Student: An asparagine sits in a loop beside a proline, a valine and an isoleucine, a polar spot on an otherwise greasy stretch of PurS, a subunit of bacterial phosphoribosylformylglycinamidine synthase.

This is our target: MPQVVVDVVLKPEISDPQGQAVLGALGRLGHTQVTGVRQGKHFVLDVEGSLSRADLEQIAETLLANPVIEDVELHLPTD

This is the starting 78-residue minibinder: SVNRAIRLIDDYFKENDPEVHKYFLEEVRQYRDADDAGDAFGIIIALRRIRQLVEQFVMDPDARAELIRLVDEAIAQQ

Predicted structure:
Amino acid sequence: MPQVVVDVVLKPEISDPQGQAVLGALGRLGHTQVTGVRQGKHFVLDVEGSLSRADLEQIAETLLANPVIEDVELHLPTD
Amino acid sequence: SVNRAIRLIDDYFKENDPEVHKYFLEEVRQYRDADDAGDAFGIIIALRRIRQLVEQFVMDPDARAELIRLVDEAIAQQ
């Protein structure tokens, strides 16, 4: 079954407080070589039939992400 | 209801994260414009984006869980 992967991350200019909390915890545990943490969302869509890239972009930008604060990357099946 | 969810999230971000509060206010405006136009899809998009702001930017886990519950109830009533 074809799978479309959608990766959603905060734009670099947007502060990620959950990532900062993880970074702080890593420092307290002694892992000070880690200098940054940013988290994102990973969606796997099981698609029957076909959706155009434009349809997939609209799904991602409306339902999976907020394009004002997030960047989206689509990974379409190779077949 | 949506109004109660919006009020409590507004109070949280106004006090705790003024930068995110600006993004939240924009989504509230989008919700209100969609509601005025009878745009059911636009309402759901705006409420889901508000939910995302709560998920990502409310750091107190108890506050986050309660605010998510309120937004999910509002979405379910649409």

How do they meet?

Tutor: Every structure and outcome here is predicted, and none comes from measurement. On binder helix 2, Tyr23 rests against target Val68 and Ile69, while Glu27 hydrogen-bonds to that asparagine, Asn66. On helix 3, Arg48 and Arg49 bond to the target's backbone, Gln52 bonds to its Glu70, and Phe57 covers its Leu10, Ile14, Pro17 and Ile69. Each candidate is compared with the parent sequence, the best binder so far.

Student: Does the p.Arg48Glu candidate bind less well than the parent sequence?

Tutor: Yes, less well, by prediction. Binder Arg48 donates a hydrogen bond to the backbone of target Leu63. Glutamate cannot, which may be why no reliable complex emerges.

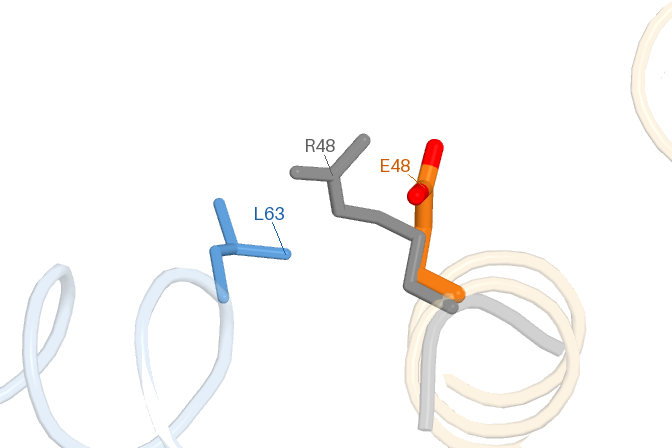
The p.Arg48Glu substitution near target Leu63, with the old side chain gray, the new one orange and target residues blue. In every panel, a dashed line is a polar contact in that particular model; the text goes by what most predictions agree on, which may be fewer bonds.

Student: Does binding get worse or better with p.Gln52Leu?

Tutor: Worse, the prediction says. Leucine cannot replace the amide's hydrogen bond to target Glu70, a plausible reason why the binder's placement becomes uncertain.

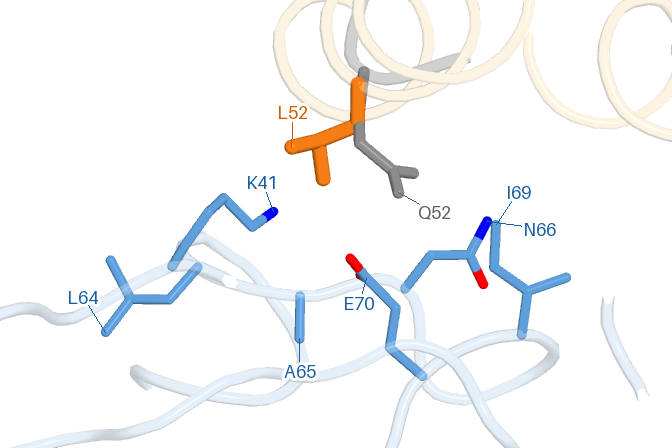
The p.Gln52Leu substitution among target Lys41, Asn66, Ile69 and Glu70.

Student: Suppose I say p.Gln56Met would impair recognition. True?

Tutor: Not true; predicted recognition improves greatly, and this becomes the parent sequence. Glutamine only grazes the target, whereas methionine settles against its Leu10, probably a better hydrophobic match. Binder Glu26 and Leu53 gain packing on target Val68 and Ile69 respectively, and binder Gln52 adds a bond to target Asn66. In exchange, binder Ile45, Arg48 and Glu55 loosen their contacts.

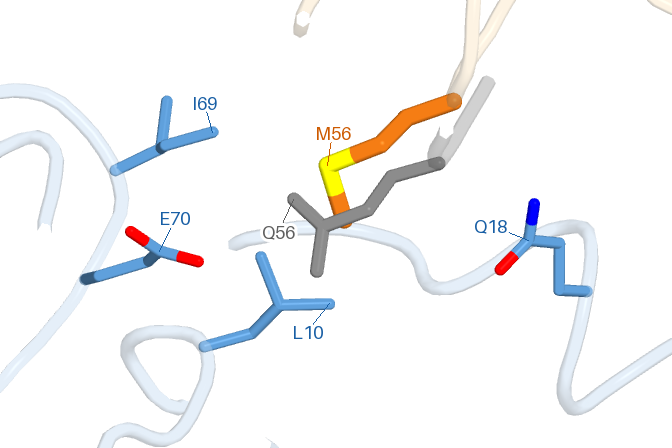
The p.Gln56Met substitution beside target Leu10, Gln18, Ile69 and Glu70.

Student: Does p.Leu53Gln/p.Glu55Ile/p.Met56Phe/p.Phe57His bind less well than that parent?

Tutor: Yes, far less well in the model, with no dependable pose. Binder Leu53, Met56 and Phe57 together cover target Ile69, Leu10, Ile14 and Pro17. Making two more polar and one bulkier may spoil that fit, though no single substitution can be blamed.

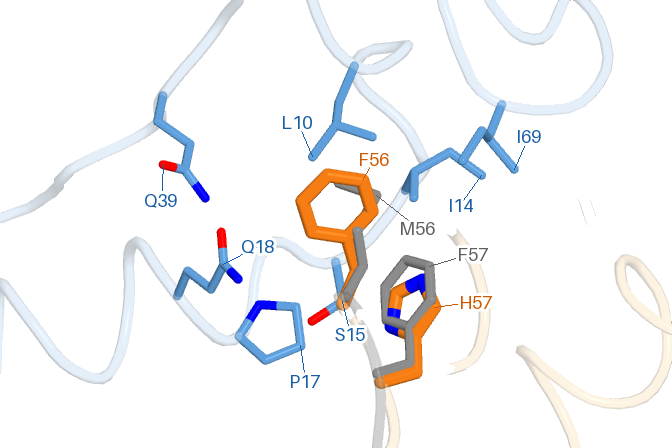
The p.Met56Phe/p.Phe57His substitutions laid onto the earlier pose, near target Leu10, Ile14, Pro17 and Ile69.

Student: Is binding worse or better with p.Tyr23Leu?

Tutor: Much worse, as computed, and the docking is unresolved. The tyrosine ring spans target Ile14, Val68 and Ile69; the smaller leucine may cover too little to anchor this particular parent.

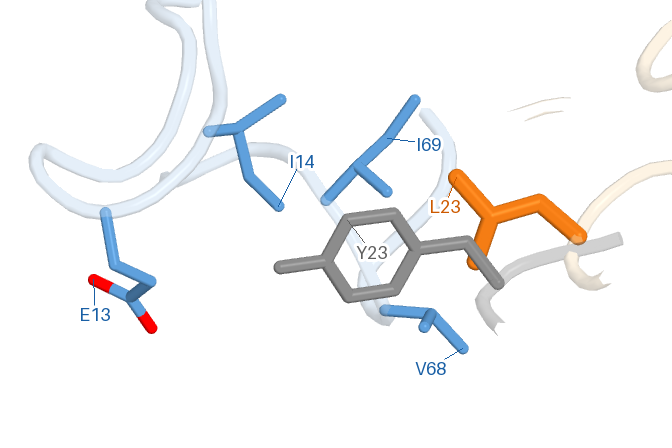
The p.Tyr23Leu substitution facing target Glu13, Ile14, Val68 and Ile69.

Student: The pair p.Glu55Tyr/p.Met59Val would impair recognition. True?

Tutor: True, predicted recognition suffers badly, leaving no trustworthy pose. Binder Glu55 only brushes target Gln18, but Met59, in a binder loop, lies against target Pro17. Valine may lack the reach, although the new tyrosine could also be responsible.

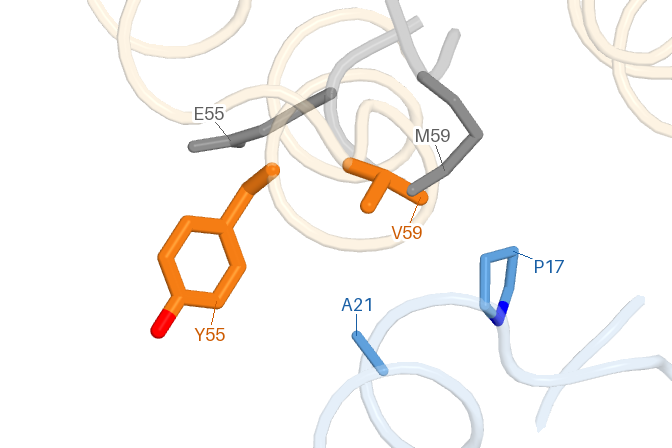
The p.Glu55Tyr/p.Met59Val substitutions near target Pro17 and Ala21.

Student: Does p.Tyr23Ser/p.Glu27Pro bind less well?

Tutor: Yes, it is predicted to bind far less well, with no settled placement. Serine removes the ring from the hydrophobic patch. Proline cannot keep Glu27's hydrogen bond to target Asn66 and may also distort helix 2.

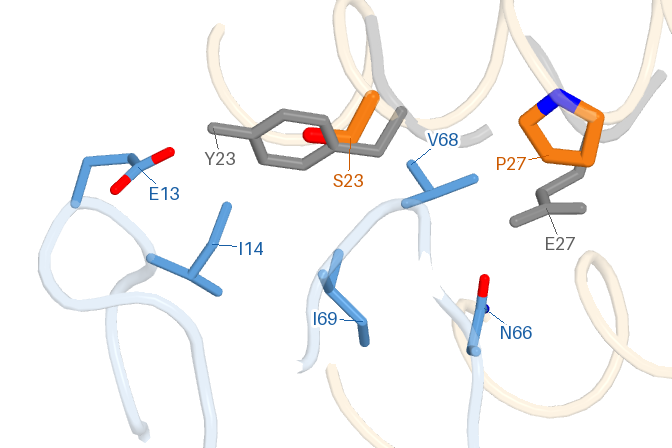
The p.Tyr23Ser/p.Glu27Pro substitutions beside target Ile14, Asn66, Val68 and Ile69.

Student: Can you tell me whether binding gets worse or better with p.Leu8Arg/p.Asp35Arg?

Tutor: Better, by prediction, so both carry forward. Neither position, on helices 1 and 2 respectively, touches the target steadily before or after. The binder becomes more positive, but contacts do not explain the gain.

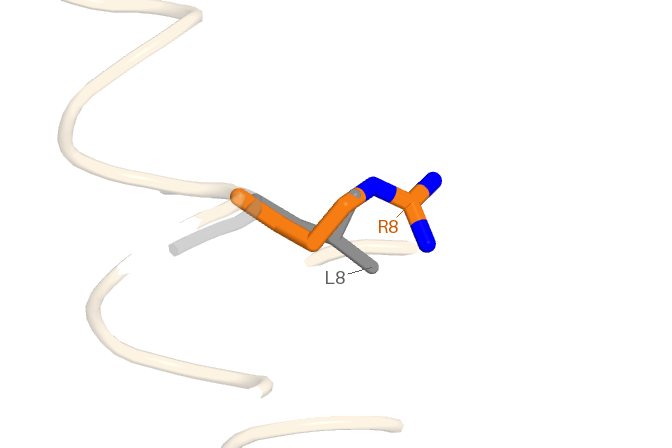
The p.Leu8Arg substitution, with no target residue close enough to draw.

Student: Recognition would suffer with p.Tyr23Phe/p.Glu26Gln/p.Gln52Leu/p.Leu53Met. True?

Tutor: True, severely, and the modelled complex is unreliable. Leucine forfeits Gln52's bonds to target Asn66 and Glu70, and is unfavorable alone in the starting design. The other three alter residues lying on target Ile14, Val68 and Ile69, so the cause may be shared.

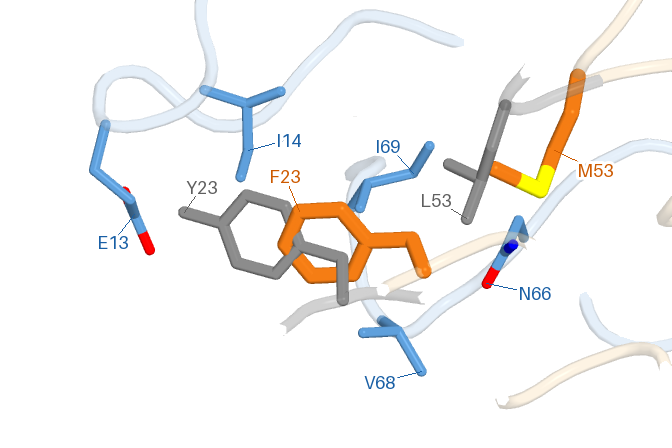
The p.Tyr23Phe/p.Leu53Met substitutions near target Ile14, Asn66, Val68 and Ile69.

Student: Does p.Tyr23Phe/p.Glu26Tyr/p.Glu27Arg/p.Ile45Asn bind less well than the parent sequence?

Tutor: Yes, computed binding is far poorer, without a convincing pose. Binder Tyr23, Glu26 and Glu27 all meet target Val68, so replacing them together may disrupt its surroundings. Binder Ile45 only skims target Thr62 and Leu63 in this parent.

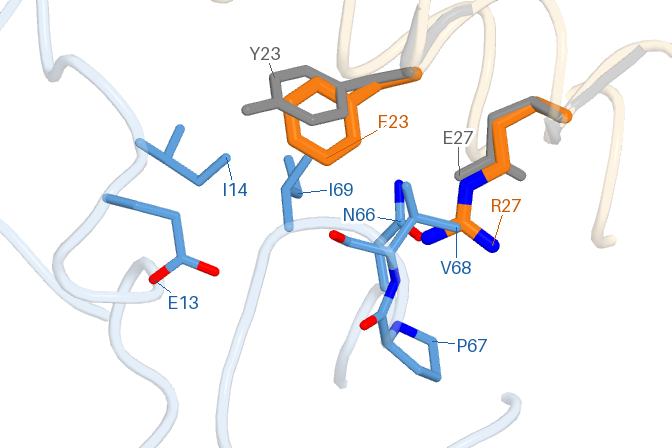
The p.Tyr23Phe/p.Glu27Arg substitutions laid onto the earlier pose, beside target Ile14, Asn66, Val68 and Ile69.

Student: Worse or better with p.Glu19Asn/p.Tyr23Asp/p.Leu53Ile/p.Phe57His?

Tutor: Much worse is the prediction, and the binder's position is unclear. Its Glu19 hardly reaches target Glu13, but the other three cover hydrophobic surface. Burying a charged aspartate and a polar histidine there would probably be costly.

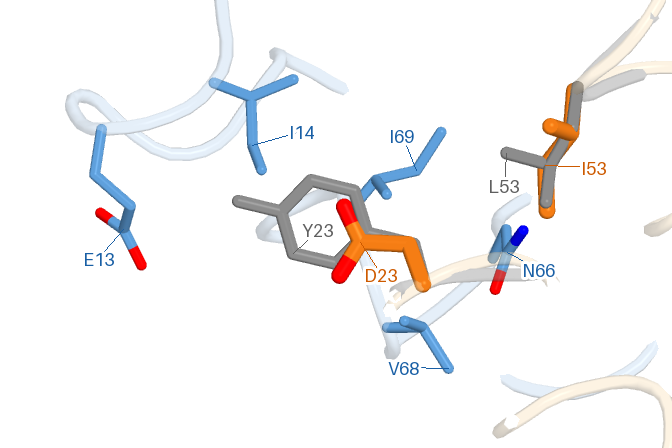
The p.Tyr23Asp/p.Leu53Ile substitutions laid onto the earlier pose, near target Ile14, Val68 and Ile69.

Student: With the two added arginines present, p.Tyr23Leu would impair recognition. True?

Tutor: True, predicted recognition again falls sharply, with no secure pose. The arginines apparently cannot compensate for losing the ring against target Ile14, Val68 and Ile69.

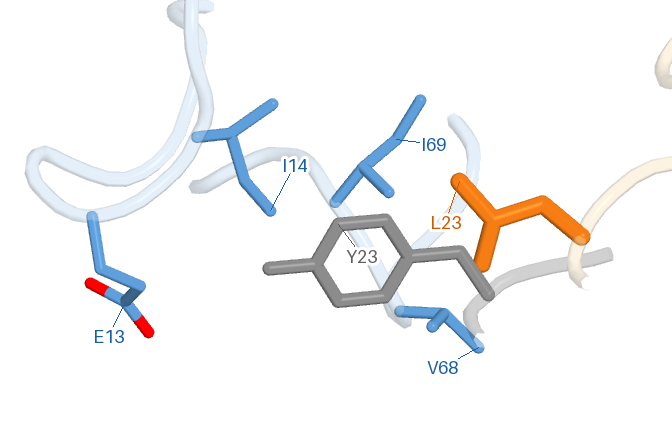
The p.Tyr23Leu substitution beside target Glu13, Ile14, Val68 and Ile69.

Student: Does p.Glu27Met bind less well?

Tutor: No, it is expected to bind better, and it joins the parent sequence. Methionine gives up the hydrogen bond to target Asn66 but stays against Val68, while binder Ile45 regains target Thr62. A nonpolar neighbor probably suits that valine better than a carboxylate does.

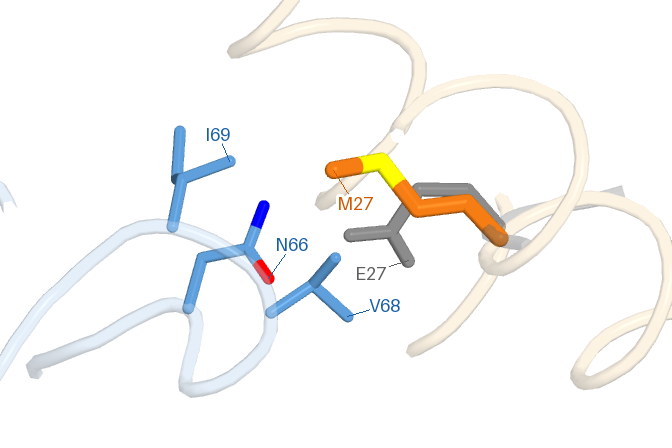
The p.Glu27Met substitution next to target Asn66, Val68 and Ile69.

Student: Does binding get worse or better with p.Phe57Ile?

Tutor: Worse, according to the model. Phenylalanine bridges target Ile14 and Pro17, whereas isoleucine keeps only Pro17. The branched chain probably offers less packing surface than the flat ring.

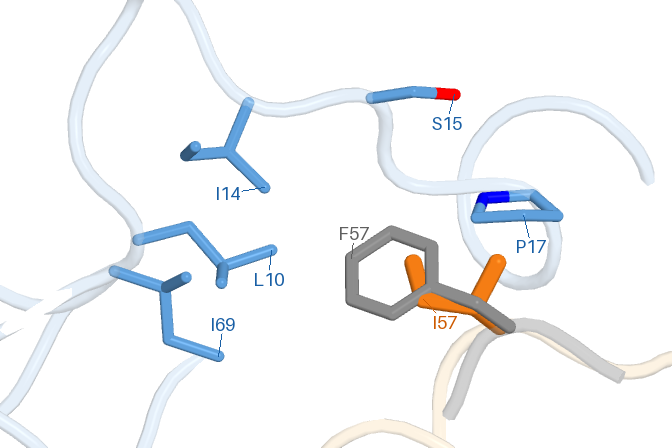
The p.Phe57Ile substitution among target Leu10, Ile14, Ser15 and Pro17.

Student: With binder Met27 in place, p.Tyr23Leu would impair recognition. True?

Tutor: Not true; predicted recognition stays about steady, though the parent sequence keeps tyrosine. Leucine holds target Ile14 and Ile69 without Val68, and binder Phe57 slips off Ile14. Only Met27 distinguishes this from the previous Leu23 candidate, so methionine's packing on Val68 may make the ring dispensable.

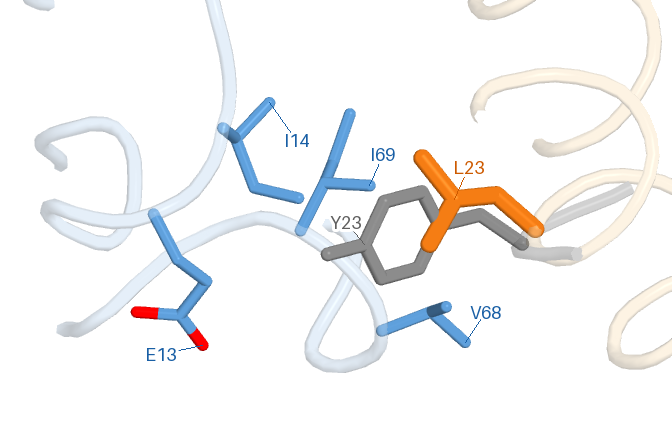
The p.Tyr23Leu substitution near target Glu13, Ile14, Val68 and Ile69.

Student: Does p.Phe57Leu bind less well than the parent sequence?

Tutor: Yes, less well, as modelled. Leucine keeps target Pro17 but trades Ile14 for the polar Ser15. Two aliphatic replacements now fall short, suggesting that the ring's size or shape matters beyond hydrophobicity.

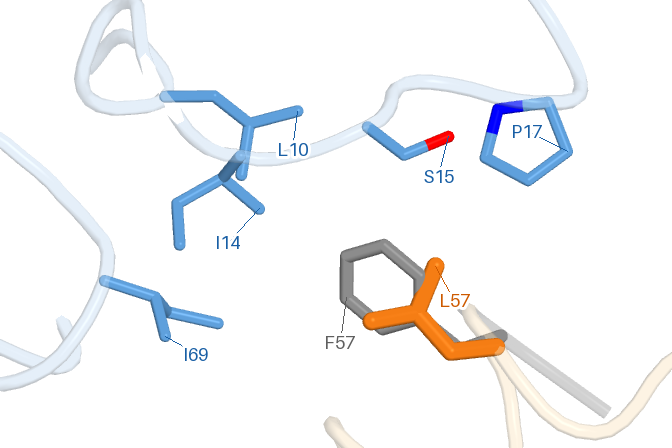
The p.Phe57Leu substitution beside target Leu10, Ile14, Ser15 and Pro17.

Student: Is binding worse or better with p.Tyr23Phe/p.Ile45Lys/p.Arg48Pro/p.Phe57Asn?

Tutor: Far worse by prediction, with no credible docking. Asparagine removes the ring from target Ile14 and Pro17, lysine puts charge where isoleucine meets target Thr62, and proline may kink helix 3. The effect of losing tyrosine's hydroxyl cannot be separated from these.

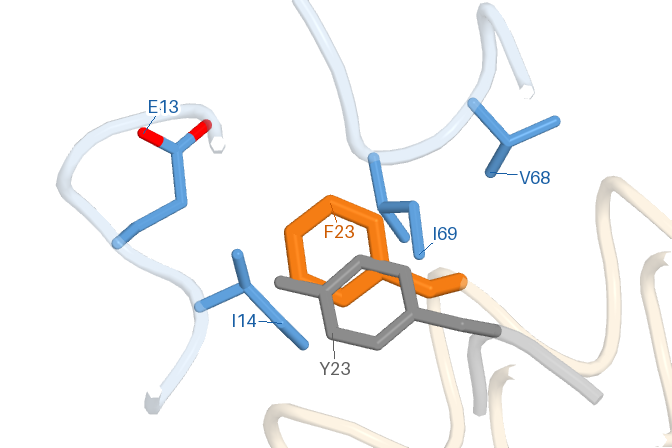
The p.Tyr23Phe substitution facing target Glu13, Ile14, Val68 and Ile69.

Student: The combination p.Glu26Ala/p.Ile45Val/p.Arg48Ile/p.Gln52Glu would impair recognition. True?

Tutor: True, computed recognition drops greatly. Binder Glu52 forms a salt bridge with target Lys41, but loses glutamine's two hydrogen bonds and sits near target Glu70, which probably repels it. Binder positions 26 and 53 also release target Val68 and Ile69, while contacts at 45 and 48 change little. New contacts with target Thr62 and Gln18 apparently cannot compensate.

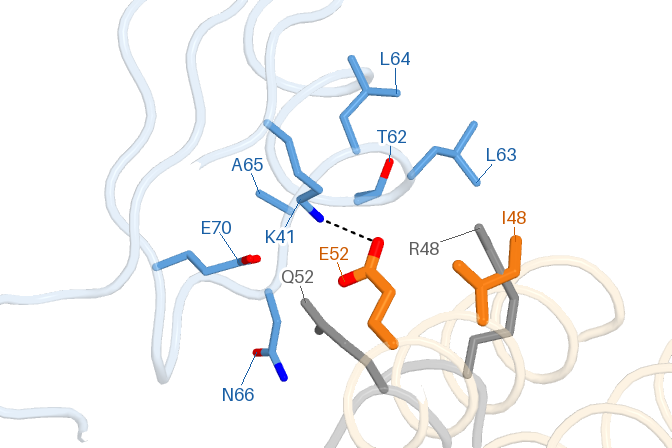
The p.Arg48Ile/p.Gln52Glu substitutions among target Lys41, Leu63, Asn66 and Glu70.

Student: Does p.Val2Ala/p.Tyr23Leu/p.Glu26Lys/p.Asp33Asn bind less well?

Tutor: No, it is predicted to bind better, and all four are kept. Binder Leu23 covers target Ile14 and Ile69 but not Val68, which binder Lys26 touches as glutamate did. Binder Met56 gains target Ile69, and binder Phe57 loses Ile14. Positions 2 and 33 make no lasting contact. Since leucine alone is neutral alongside Met27, reduced negative charge may help, but no candidate isolates that.

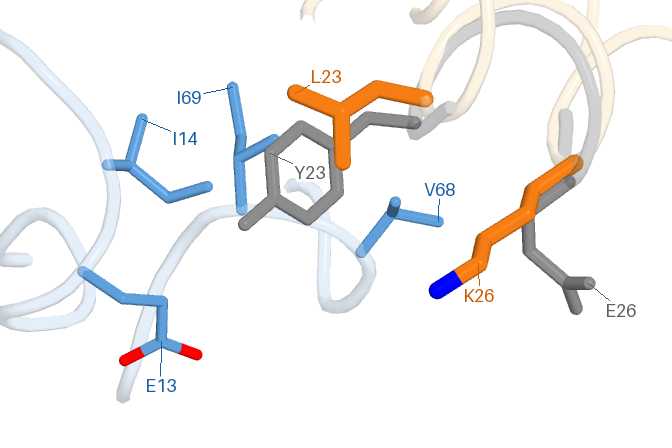
The p.Tyr23Leu/p.Glu26Lys substitutions beside target Glu13, Ile14, Val68 and Ile69.

Student: Which candidate is best overall?

Tutor: That last one, with a confidently modelled interface and far better predicted binding than the start.

Its sequence is: SANRAIRRIDDYFKENDPEVHKLFLKMVRQYRNARDAGDAFGIIIALRRIRQLVEMFVMDPDARAELIRLVDEAIAQQ

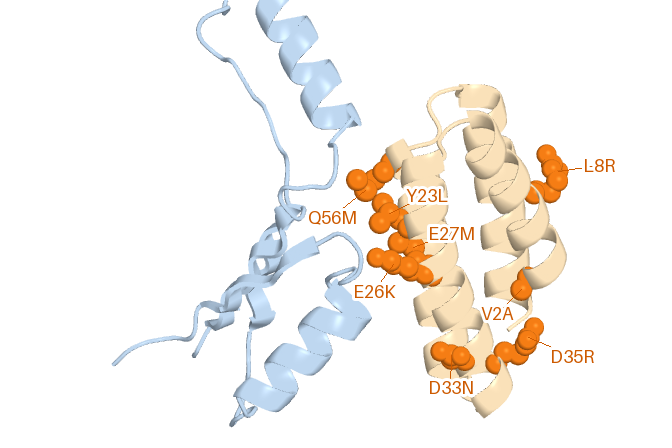
The whole final complex, with the target pale blue, the binder pale orange and side chains that differ from the start as orange spheres.

Student: So what does this target want from a binder?

Tutor: The predictions favor hydrophobic cover around a few hydrogen bonds. Binder Met56 lies on target Leu10 and Ile69, and binder Met27 on target Val68, each an improvement by itself. Against target Pro17, binder Phe57 outperforms leucine and isoleucine. Position 23 suits tyrosine, or leucine once Met27 is present. Position 52 favors glutamine, whose neutral amide bonds to both target Asn66 and Glu70.

Binder Lys26, Phe41, Ile45, Arg49 and Met59 complete the interface, although none is examined alone. The predictions discourage leucine at 52, glutamate at 48 and, less certainly because the evidence comes from combined substitutions, an acid beside target Glu70, prolines within the contacting helices, and small polar or charged side chains at 23 and 57.